# Side-chain recognition between a nanobody and a nucleoside phosphorylase domain

The surface covered by the nanobody comprised several strands, their neighbouring loops, and a helix running into the C-terminal tail. It belonged to the target, a nucleoside phosphorylase domain-containing protein from Campylobacterota. Every structure and outcome here came from computation, and none from an assay.

Target sequence: MILCAGRNETFDFAKPVGVGLVESAITLTQYILEEKPAFLFFVGTAGSYGKFAPLDILLSHNASNIELAFLQDACYTPLQTTIEAKIPHVSRGTTHPLVNVNSSNYITTNEALAKKMLENDRDIENMEFFSILSVANHFNLPCSGLFVVTNYCNENAHDDFLKNHAKAKELITLHVEKNMKI

Starting nanobody: DVQLVESGGGSVQAGGSLRLSCAASGKSGSIFIMGWFRQAPGKEREGVAAGITSDGLLYYADSVKGRFTVSLDNAENTVYLQMNSLKPEDTALYYCAALVIKGPSGSRPTDSDYWGQGTQVTVSS

Structure prediction before any mutation:
């Protein structure tokens, strides 16, 4: 089962799970119980914390939920904040980098805090992947993700997202269409 | 539709090797993920190894890592599982599975899972 966020990020080959950590976890759980998929694969756009450029194509099988307030010493949590796929899609010699994703219900627009995320070994942000991996691990399903960068996490994040979104969707579609033909 | 046919199962002594093959055939579609699952009697089916065809991303369960090797042959539409240093605990029915993207007639592509019938692997101590 190929998954996407939905709303403005839809693909004909993907099931929409909803935007953000809550809706995506609920909807993916319903899909798994109804359809009993063998594989999960998430596709979407991402914001870069500075290491990767707009339109870079990236792979991942790990996510965190690190809040910006944590980086400012303004909070703590008793929860596990990092997750890896129990059954990751591990590669040797991929054409695209394996990266570390941070997920939250908010888009980072402060460049100084984006640099602190990078210092905490987080490369990109997305709003779903932490929940997607959490659900996948609960059901013991293989799960990985493909991400295309639309923006840096700075004050221009929204404008750069709007500018690059259509091309990012095209790159995702081309990647998924590069398959073993029957 | 899409058919998956496993071969290469059998009986071996502990420490032995087997190579499983799974060939995919069908009228149309694209294989996005192809891999292996196993089920021992009285146990749940578990993932063993898989590959994403577009970028060669490979996966292994912790119990088989370093002993098993999955490989994809795009020209033959085939996934292989090379099983080395086999243990009695590897005894199971091994299933091939594939995530296939198909374009329905006159509309958008969809994805579906396909399964083989399984091939028995028996490892004696």
């Amino acid at each position: 089962m190929i998954l996407c966020a939905g709303r403005n990020e839809t693909f004909d080959f993907a099931k929409p799970v909803g935007v953000g950590l809550v809706e995506s976890a609920i909807t993916l759980t319903q899909y798994i119980l109804e359809e009993k998929p063998a594989f999960l694969f998430f596709v979407g756009t991402a914001g870069s914390y500075g290491k990767f450029a707009p339109l870079d194509i990236l792979l991942s099988h790990n996510a965190s939920n690190i809040e910006l307030a944590f980086l400012q010493d303004a909070c703590y949590t008793p929860l596990q904040t990092t997750i890896e796929a129990k059954i990751p899609h591990v590669s040797r010699g991929t054409t695209h980098p394996l990266v570390n994703v941070n997920s939250s219900n908010y888009i980072t627009t402060n460049e100084a805090l984006a640099k602190k995320m990078l210092e905490n070994d987080r490369d990109i942000e997305n709003m779903e992947f932490f929940s997607i991996l959490s659900v996948a691990n609960h059901f013991n399903l293989p799960c990985s993700g493909l991400f295309v960068v639309t923006n840096y996490c700075n004050e221009n994040a929204h404008d750069d997202f709007l500018k690059n979104h259509a091309k990012a969707k095209e790159l995702i579609t081309l990647h998924v269409e590069k398959n073993m033909k029957i | 539709d899409v058919q998956l046919v496993e071969s290469g199962g059998g009986s071996v002594q502990a420490g032995g090797s087997l190579r499983l093959s799974c060939a995919a055939s069908g009228k149309s579609g694209s294989i996005f993920i192809m891999g292996w699952f196993r089920q021992a009697p009285g146990k749940e089916r578990e993932g063993v190894a898989a590959g994403i065809t577009s970028d060669g991303l490979l996966y292994y369960a912790d119990s088989v890592k370093g002993r098993f090797t999955v490989s994809l042959d795009n020209a033959e539409n085939t996934v292989y599982l090379q099983m080395n240093s086999l243990k009695p605990e590897d005894t199971a029915l091994y299933y091939c599975a594939a995530l296939v993207i198909k374009g329905p007639s006159g509309s958008r592509p969809t994805d579906s899972d396909y399964w083989g019938q399984g091939t028995q692997v028996t490892v004696s101590s």

Residues are numbered sequentially along each chain, without an antibody numbering scheme. Each trial made replacements in the template, the best binder up to that point.

1. Carrying S to G at position 28, I to L at 31, L to Y at 58 and D to S at 113, the predicted complex appeared less stable than the template's. The binder shifted, and its positions 31 and 58 lost backbone hydrogen bonds to target M180 and to target V90 and S91, respectively. In CDR3, the short serine lacked the aspartate's bond to the target A38 backbone.

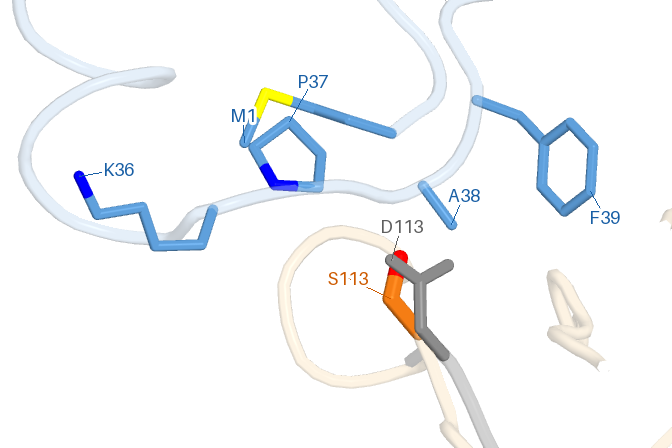
D to S at position 113 near target M1, P37 and A38, with the old side chain gray, the new one orange and target residues blue. Here and below, any dashes link polar atoms that lie close in one sampled model; only those that persist from model to model count as bonds in the text.

2. I to M at position 31 with Y to F at 59 was predicted to be strongly detrimental to binding. In CDR1, methionine kept the contacts with target M180 and I182. In CDR2, phenylalanine retained target P88 but left I87 and H89, a modest change that hardly explained so large a decline.

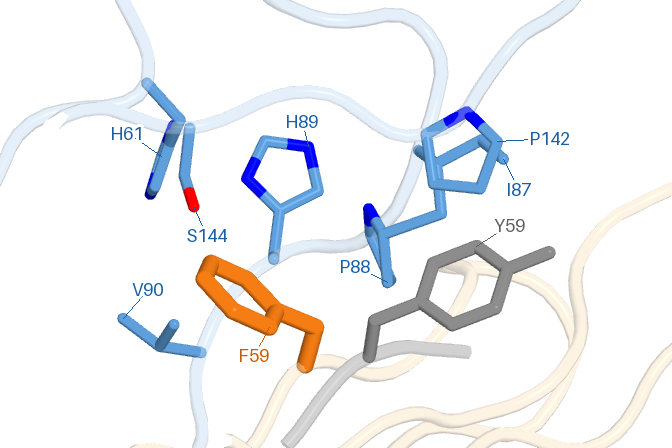
Y to F at position 59 near target I87, P88 and H89.

3. S to R at position 30 with L to P at 58 left the binder's predicted hold looser. Arginine reached target E177 but brought a positive charge close to target K181, formerly the serine's hydrogen-bond partner. Proline, which has no amide hydrogen to donate, lost the backbone pairing with target V90 and S91.

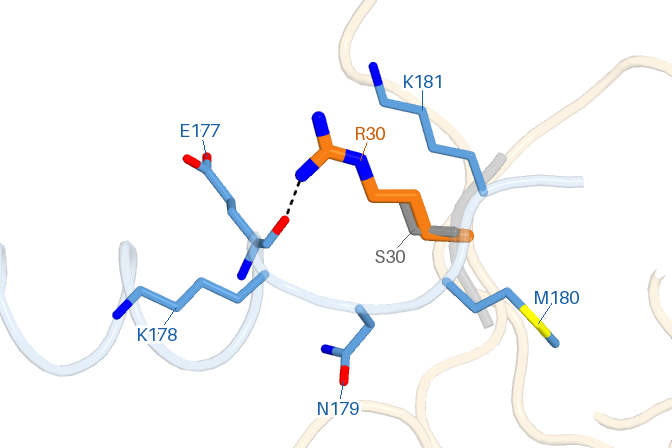
S to R at position 30 near target E177, M180 and K181.

4. G to R at position 35, A to G at 50, D to E at 55 and Y to K at 59 were together predicted to be a severe setback. No reliable binding arrangement emerged, so the cause remained uncertain. Possibly a large, charged arginine fitted poorly where glycine had lain near the nonpolar target F39.

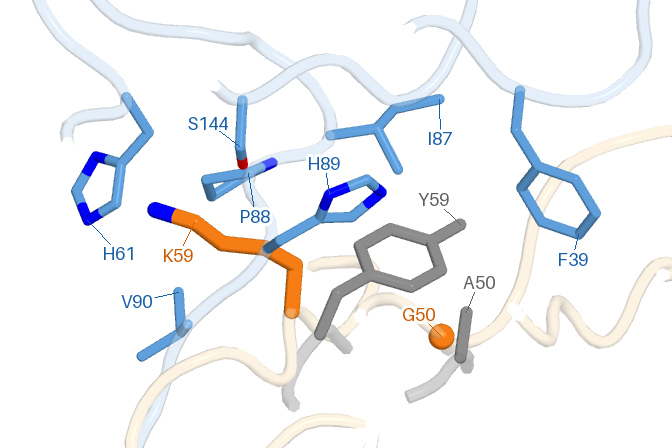
Y to K at position 59 and A to G at 50, laid onto the template's pose near target F39, I87 and P88.

5. Taken together, G to D at position 26, F to Y at 32, T to F at 53 and Y to W at 59 appeared to disfavor predicted binding strongly. Binder Y32 kept target F41 but lost I2 and V176, suggesting that a hydroxyl suited this hydrophobic patch poorly. Binder F53 gave up both the threonine's hydrogen bond to target N179 and its packing against M180.

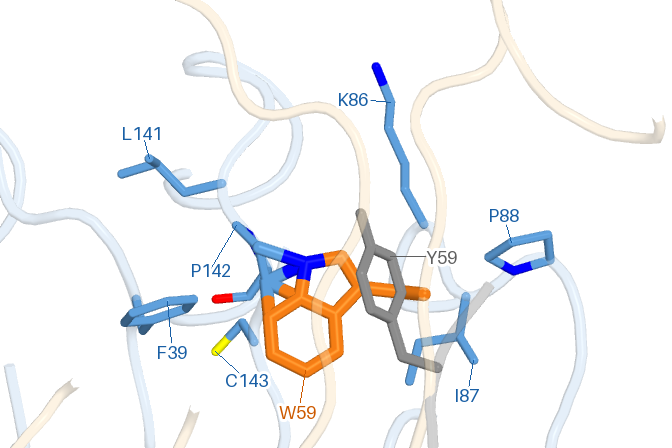
Y to W at position 59 near target I87, P88 and P142.

6. The variant with I to E at position 52 and L to H at 57 was predicted to perform far worse than the template. These CDR2 side chains had rested against target F41 and against V90 and T94, respectively. Their polar successors lost those contacts and the binder shifted, consistent with a preference for hydrocarbon there.

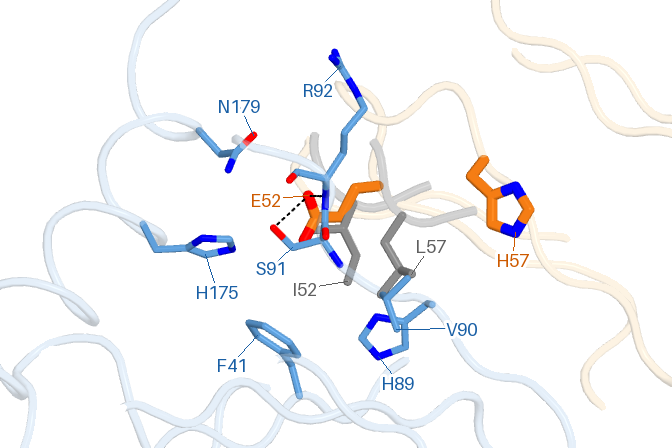
I to E at position 52 and L to H at 57 near target F41, V90 and S91.

7. With S to A at position 30, I to R at 52, Y to H at 59 and D to G at 113, the modelled complex appeared much less stable. The binder could not be placed with confidence. A charge again replaced the isoleucine facing target F41, though any of the four changes could have contributed.

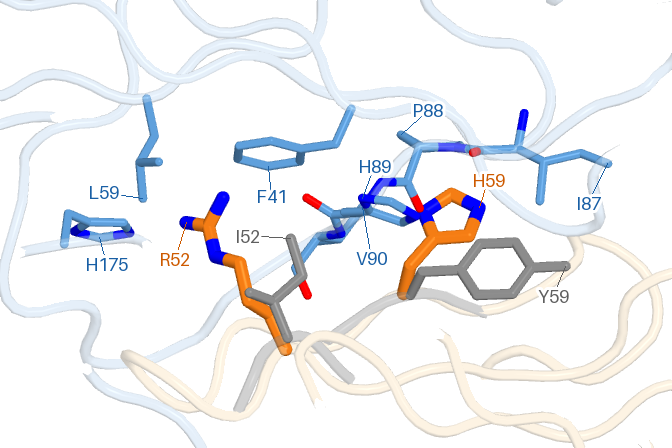
Y to H at position 59 and I to R at 52, laid onto the template's pose near target F41, I87 and P88.

8. P to R at position 109 with D to S at 111 was predicted to be beneficial for binding. Proline had simply rested against target D12, whereas arginine formed a salt bridge with target E177 and a backbone hydrogen bond with F13. Serine exchanged the aspartate's bond to the target I2 backbone for one to F13. A more positive CDR3 plausibly suited this acidic neighbourhood, and the variant became the template.

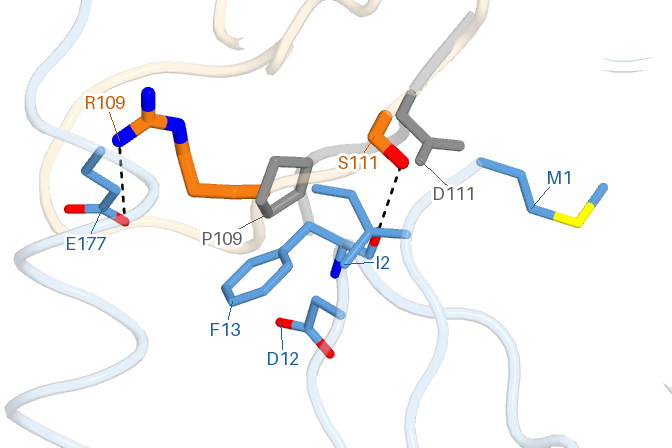
P to R at position 109 and D to S at 111 near target I2, D12, F13 and E177.

9. G to R at position 26, I to L at 31, Y to R at 59 and D to L at 113 left the computed hold much looser. Binder L31 kept its contacts, while R59 moved from target I87 toward H89 and V90. Binder L113 still packed but could not reproduce the aspartate's hydrogen bonds to the backbone of target M1, A38 and F39, a likely cost.

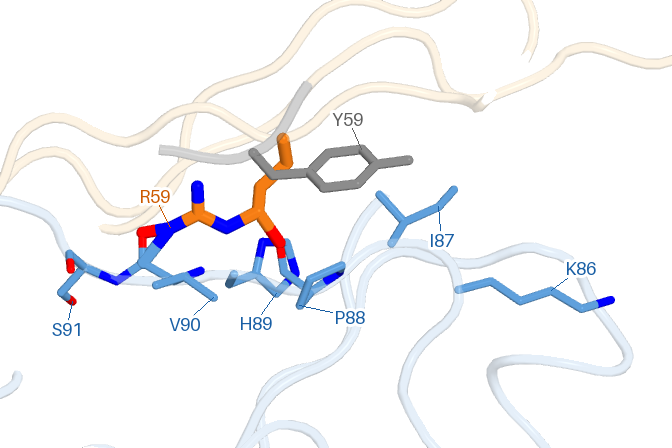
Y to R at position 59 near target P88, H89 and V90.

10. F to L at position 32, L to T at 58 and D to E at 113 were jointly a predicted improvement. Binder L32 still covered target I2, F41 and V176, and E113 preserved the aspartate's hydrogen bonds. Binder T58 bonded to the target H89 backbone, where leucine had by then no lasting contact. That bond may have helped, although it was not tested alone. All three were carried forward.

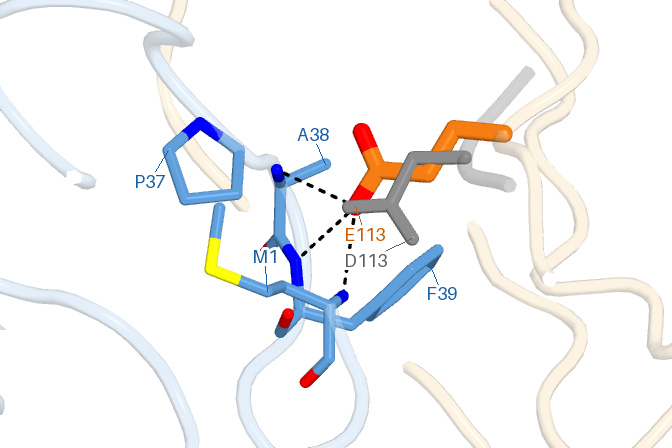
D to E at position 113 near target M1, P37, A38 and F39.

11. As a group, S to G at position 28, I to V at 101 and T to S at 110 appeared neutral for predicted binding. Binder positions 28 and 110 only grazed the target before and after. The shorter V101 lost target I2 but kept F13 and V176, apparently enough. The template was retained.

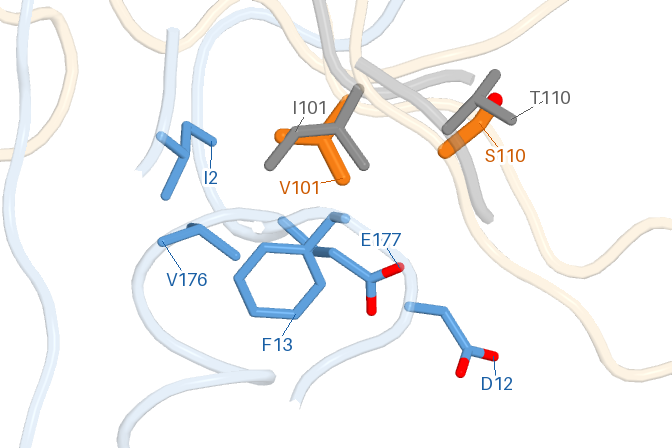
I to V at position 101 and T to S at 110 near target I2, D12, F13 and V176.

12. The variant bearing I to F at position 31, T to Y at 58 and V to W at 100 performed far worse in the prediction. The binder shifted, its F31 lost target M180, and its Y58 lost the bond to target H89. Neither Y58 nor W100 found a steady partner, so the added aromatic bulk offered little in return.

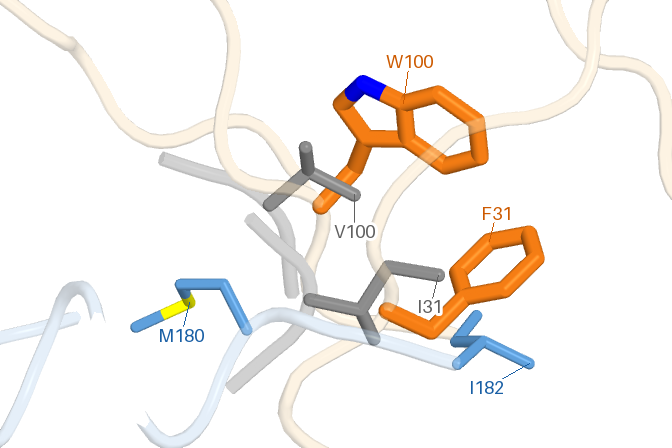
I to F at position 31 and V to W at 100 near target M180 and I182.

13. Carrying G to L at position 29, S to I at 30, A to L at 97 and A to Y at 98, the computed complex appeared less stable. The backbone bond from binder position 29 moved from target I182 to K181, and binder I31 lost target M180, suggesting that CDR1 had slipped along the tail. Position 30 lost its bond to target E177, and position 97 its packing against target F39.

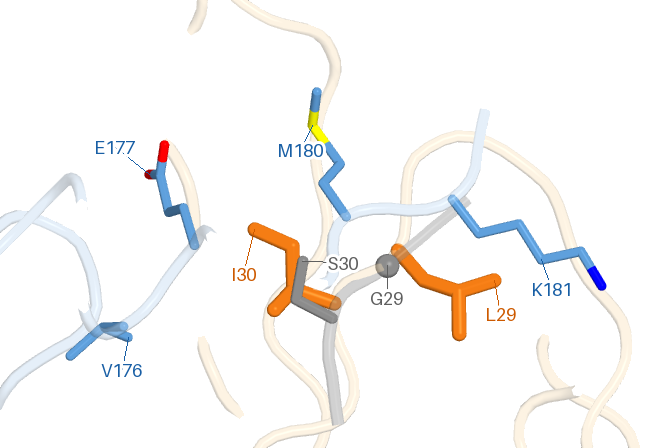
S to I at position 30 and G to L at 29 near target E177, M180 and K181.

14. S to T at position 54, Y to F at 59, G to R at 103 and T to S at 110 were together predicted to benefit binding. Binder T54 kept the hydrogen bond to target H175 and added contacts with T95, V176 and K178, perhaps helped by its extra methyl. Binder F59 lost the bonds to target S144 but lay against I87, P88, P142 and C143. R103 and S110 only brushed the target. This became the template, so the phenylalanine seen in trial 2 was acceptable in different company.

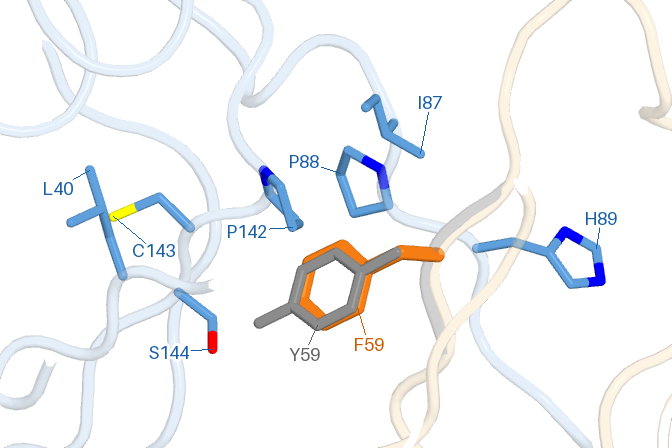
Y to F at position 59 near target I87, P88, P142 and C143.

15. I to W at position 31, T to I at 53, G to L at 56 and I to F at 101 greatly loosened the predicted hold. Binder W31 kept its contacts, but I53 and L56 lost backbone hydrogen bonds to target N179 and S91, respectively, and F101 left target I2. The larger side chains may have disturbed the loops' fit.

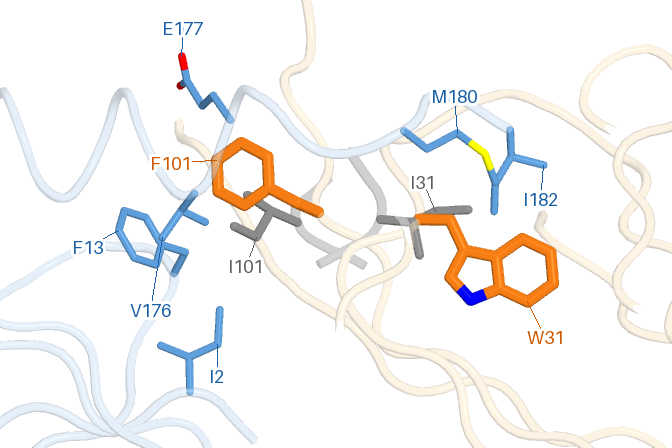
I to F at position 101 and I to W at 31 near target F13, V176, M180 and I182.

16. G to H at position 56 with F to V at 59 was likely a setback for predicted binding. Histidine lost the glycine's bond to target S91, as leucine had. Valine, probably too short, reached none of the target residues that the ring had covered.

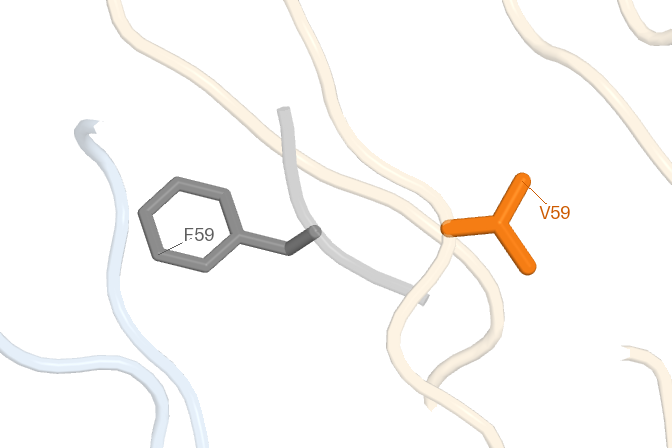
F to V at position 59, with the old binder laid onto the new pose and no target residue near enough to be drawn.

17. Taken together, G to F at position 29, L to I at 32, I to V at 33 and L to I at 99 appeared to disfavor modelled binding. Binder position 29 again paired with target K181 instead of I182. Binder I99 kept its contacts, but I32 lost target I2 and V33 lost target F41, thinning the hydrophobic packing.

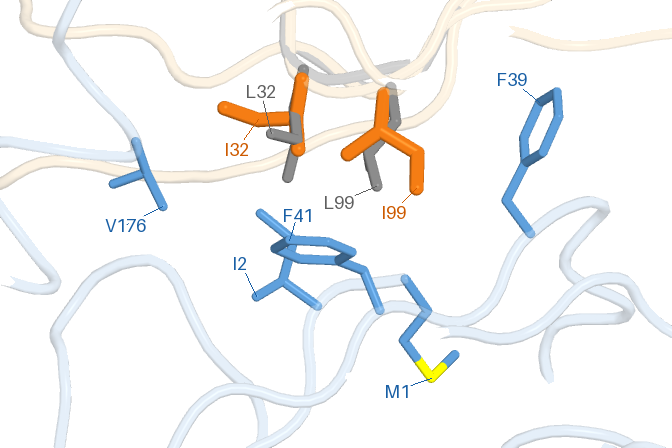
L to I at positions 99 and 32 near target I2, F39, F41 and V176.

18. The variant with I to V at position 31, T to V at 54 and L to F at 99 was predicted to perform far worse. Binder V31 kept its contacts, while F99 lost target F39. Binder V54 resembled threonine in shape but lacked its hydroxyl, and the bond to target H175 disappeared along with contacts to T95, V176 and K178.

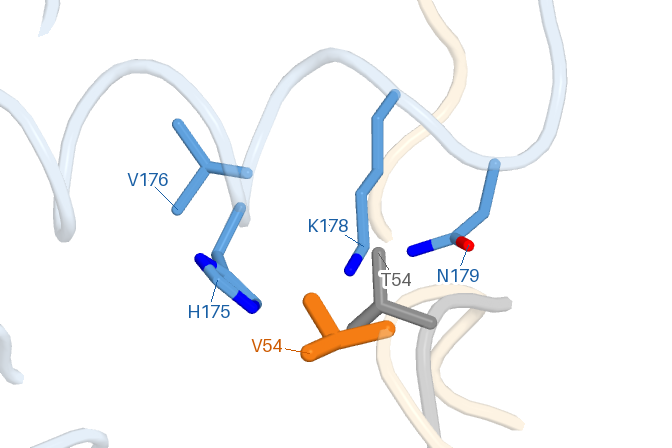
T to V at position 54 near target H175, V176 and K178.

The best design was that of trial 14, which incorporated the replacements of trials 8 and 10. Its modelled interface was confident, and its predicted binding far better than the start's.

Final nanobody: DVQLVESGGGSVQAGGSLRLSCAASGKSGSILIMGWFRQAPGKEREGVAAGITTDGLTFYADSVKGRFTVSLDNAENTVYLQMNSLKPEDTALYYCAALVIKRPSGSRRSSSEYWGQGTQVTVSS

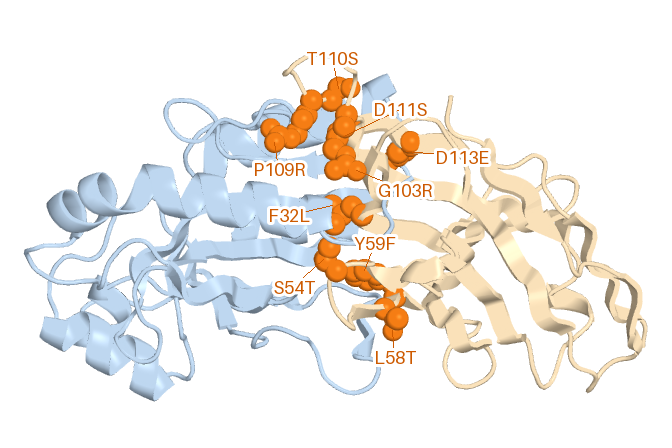
The final complex, with the target pale blue, the binder pale orange and side chains differing from the start as orange spheres.

The predictions favored a hydrophobic centre, with binder L32, I33, I52, L99 and I101 covering target I2, F13, F39, F41 and V176, and a ring at position 59 against target I87 and P142. Around it they favored polar anchors: binder R109 at target D12 and E177, S111 at the target F13 backbone, an acid at 113 facing the backbone of target M1, A38 and F39, and threonines at 54 and 58 for target H175 and H89. Binder G29 and I31 paired with the target's tail, and every variant altering either fared worse. The predictions also argued against charge at position 52, aromatic bulk at 58, and replacing T53 or G56. Because replacements always came in groups, these preferences remained inferences.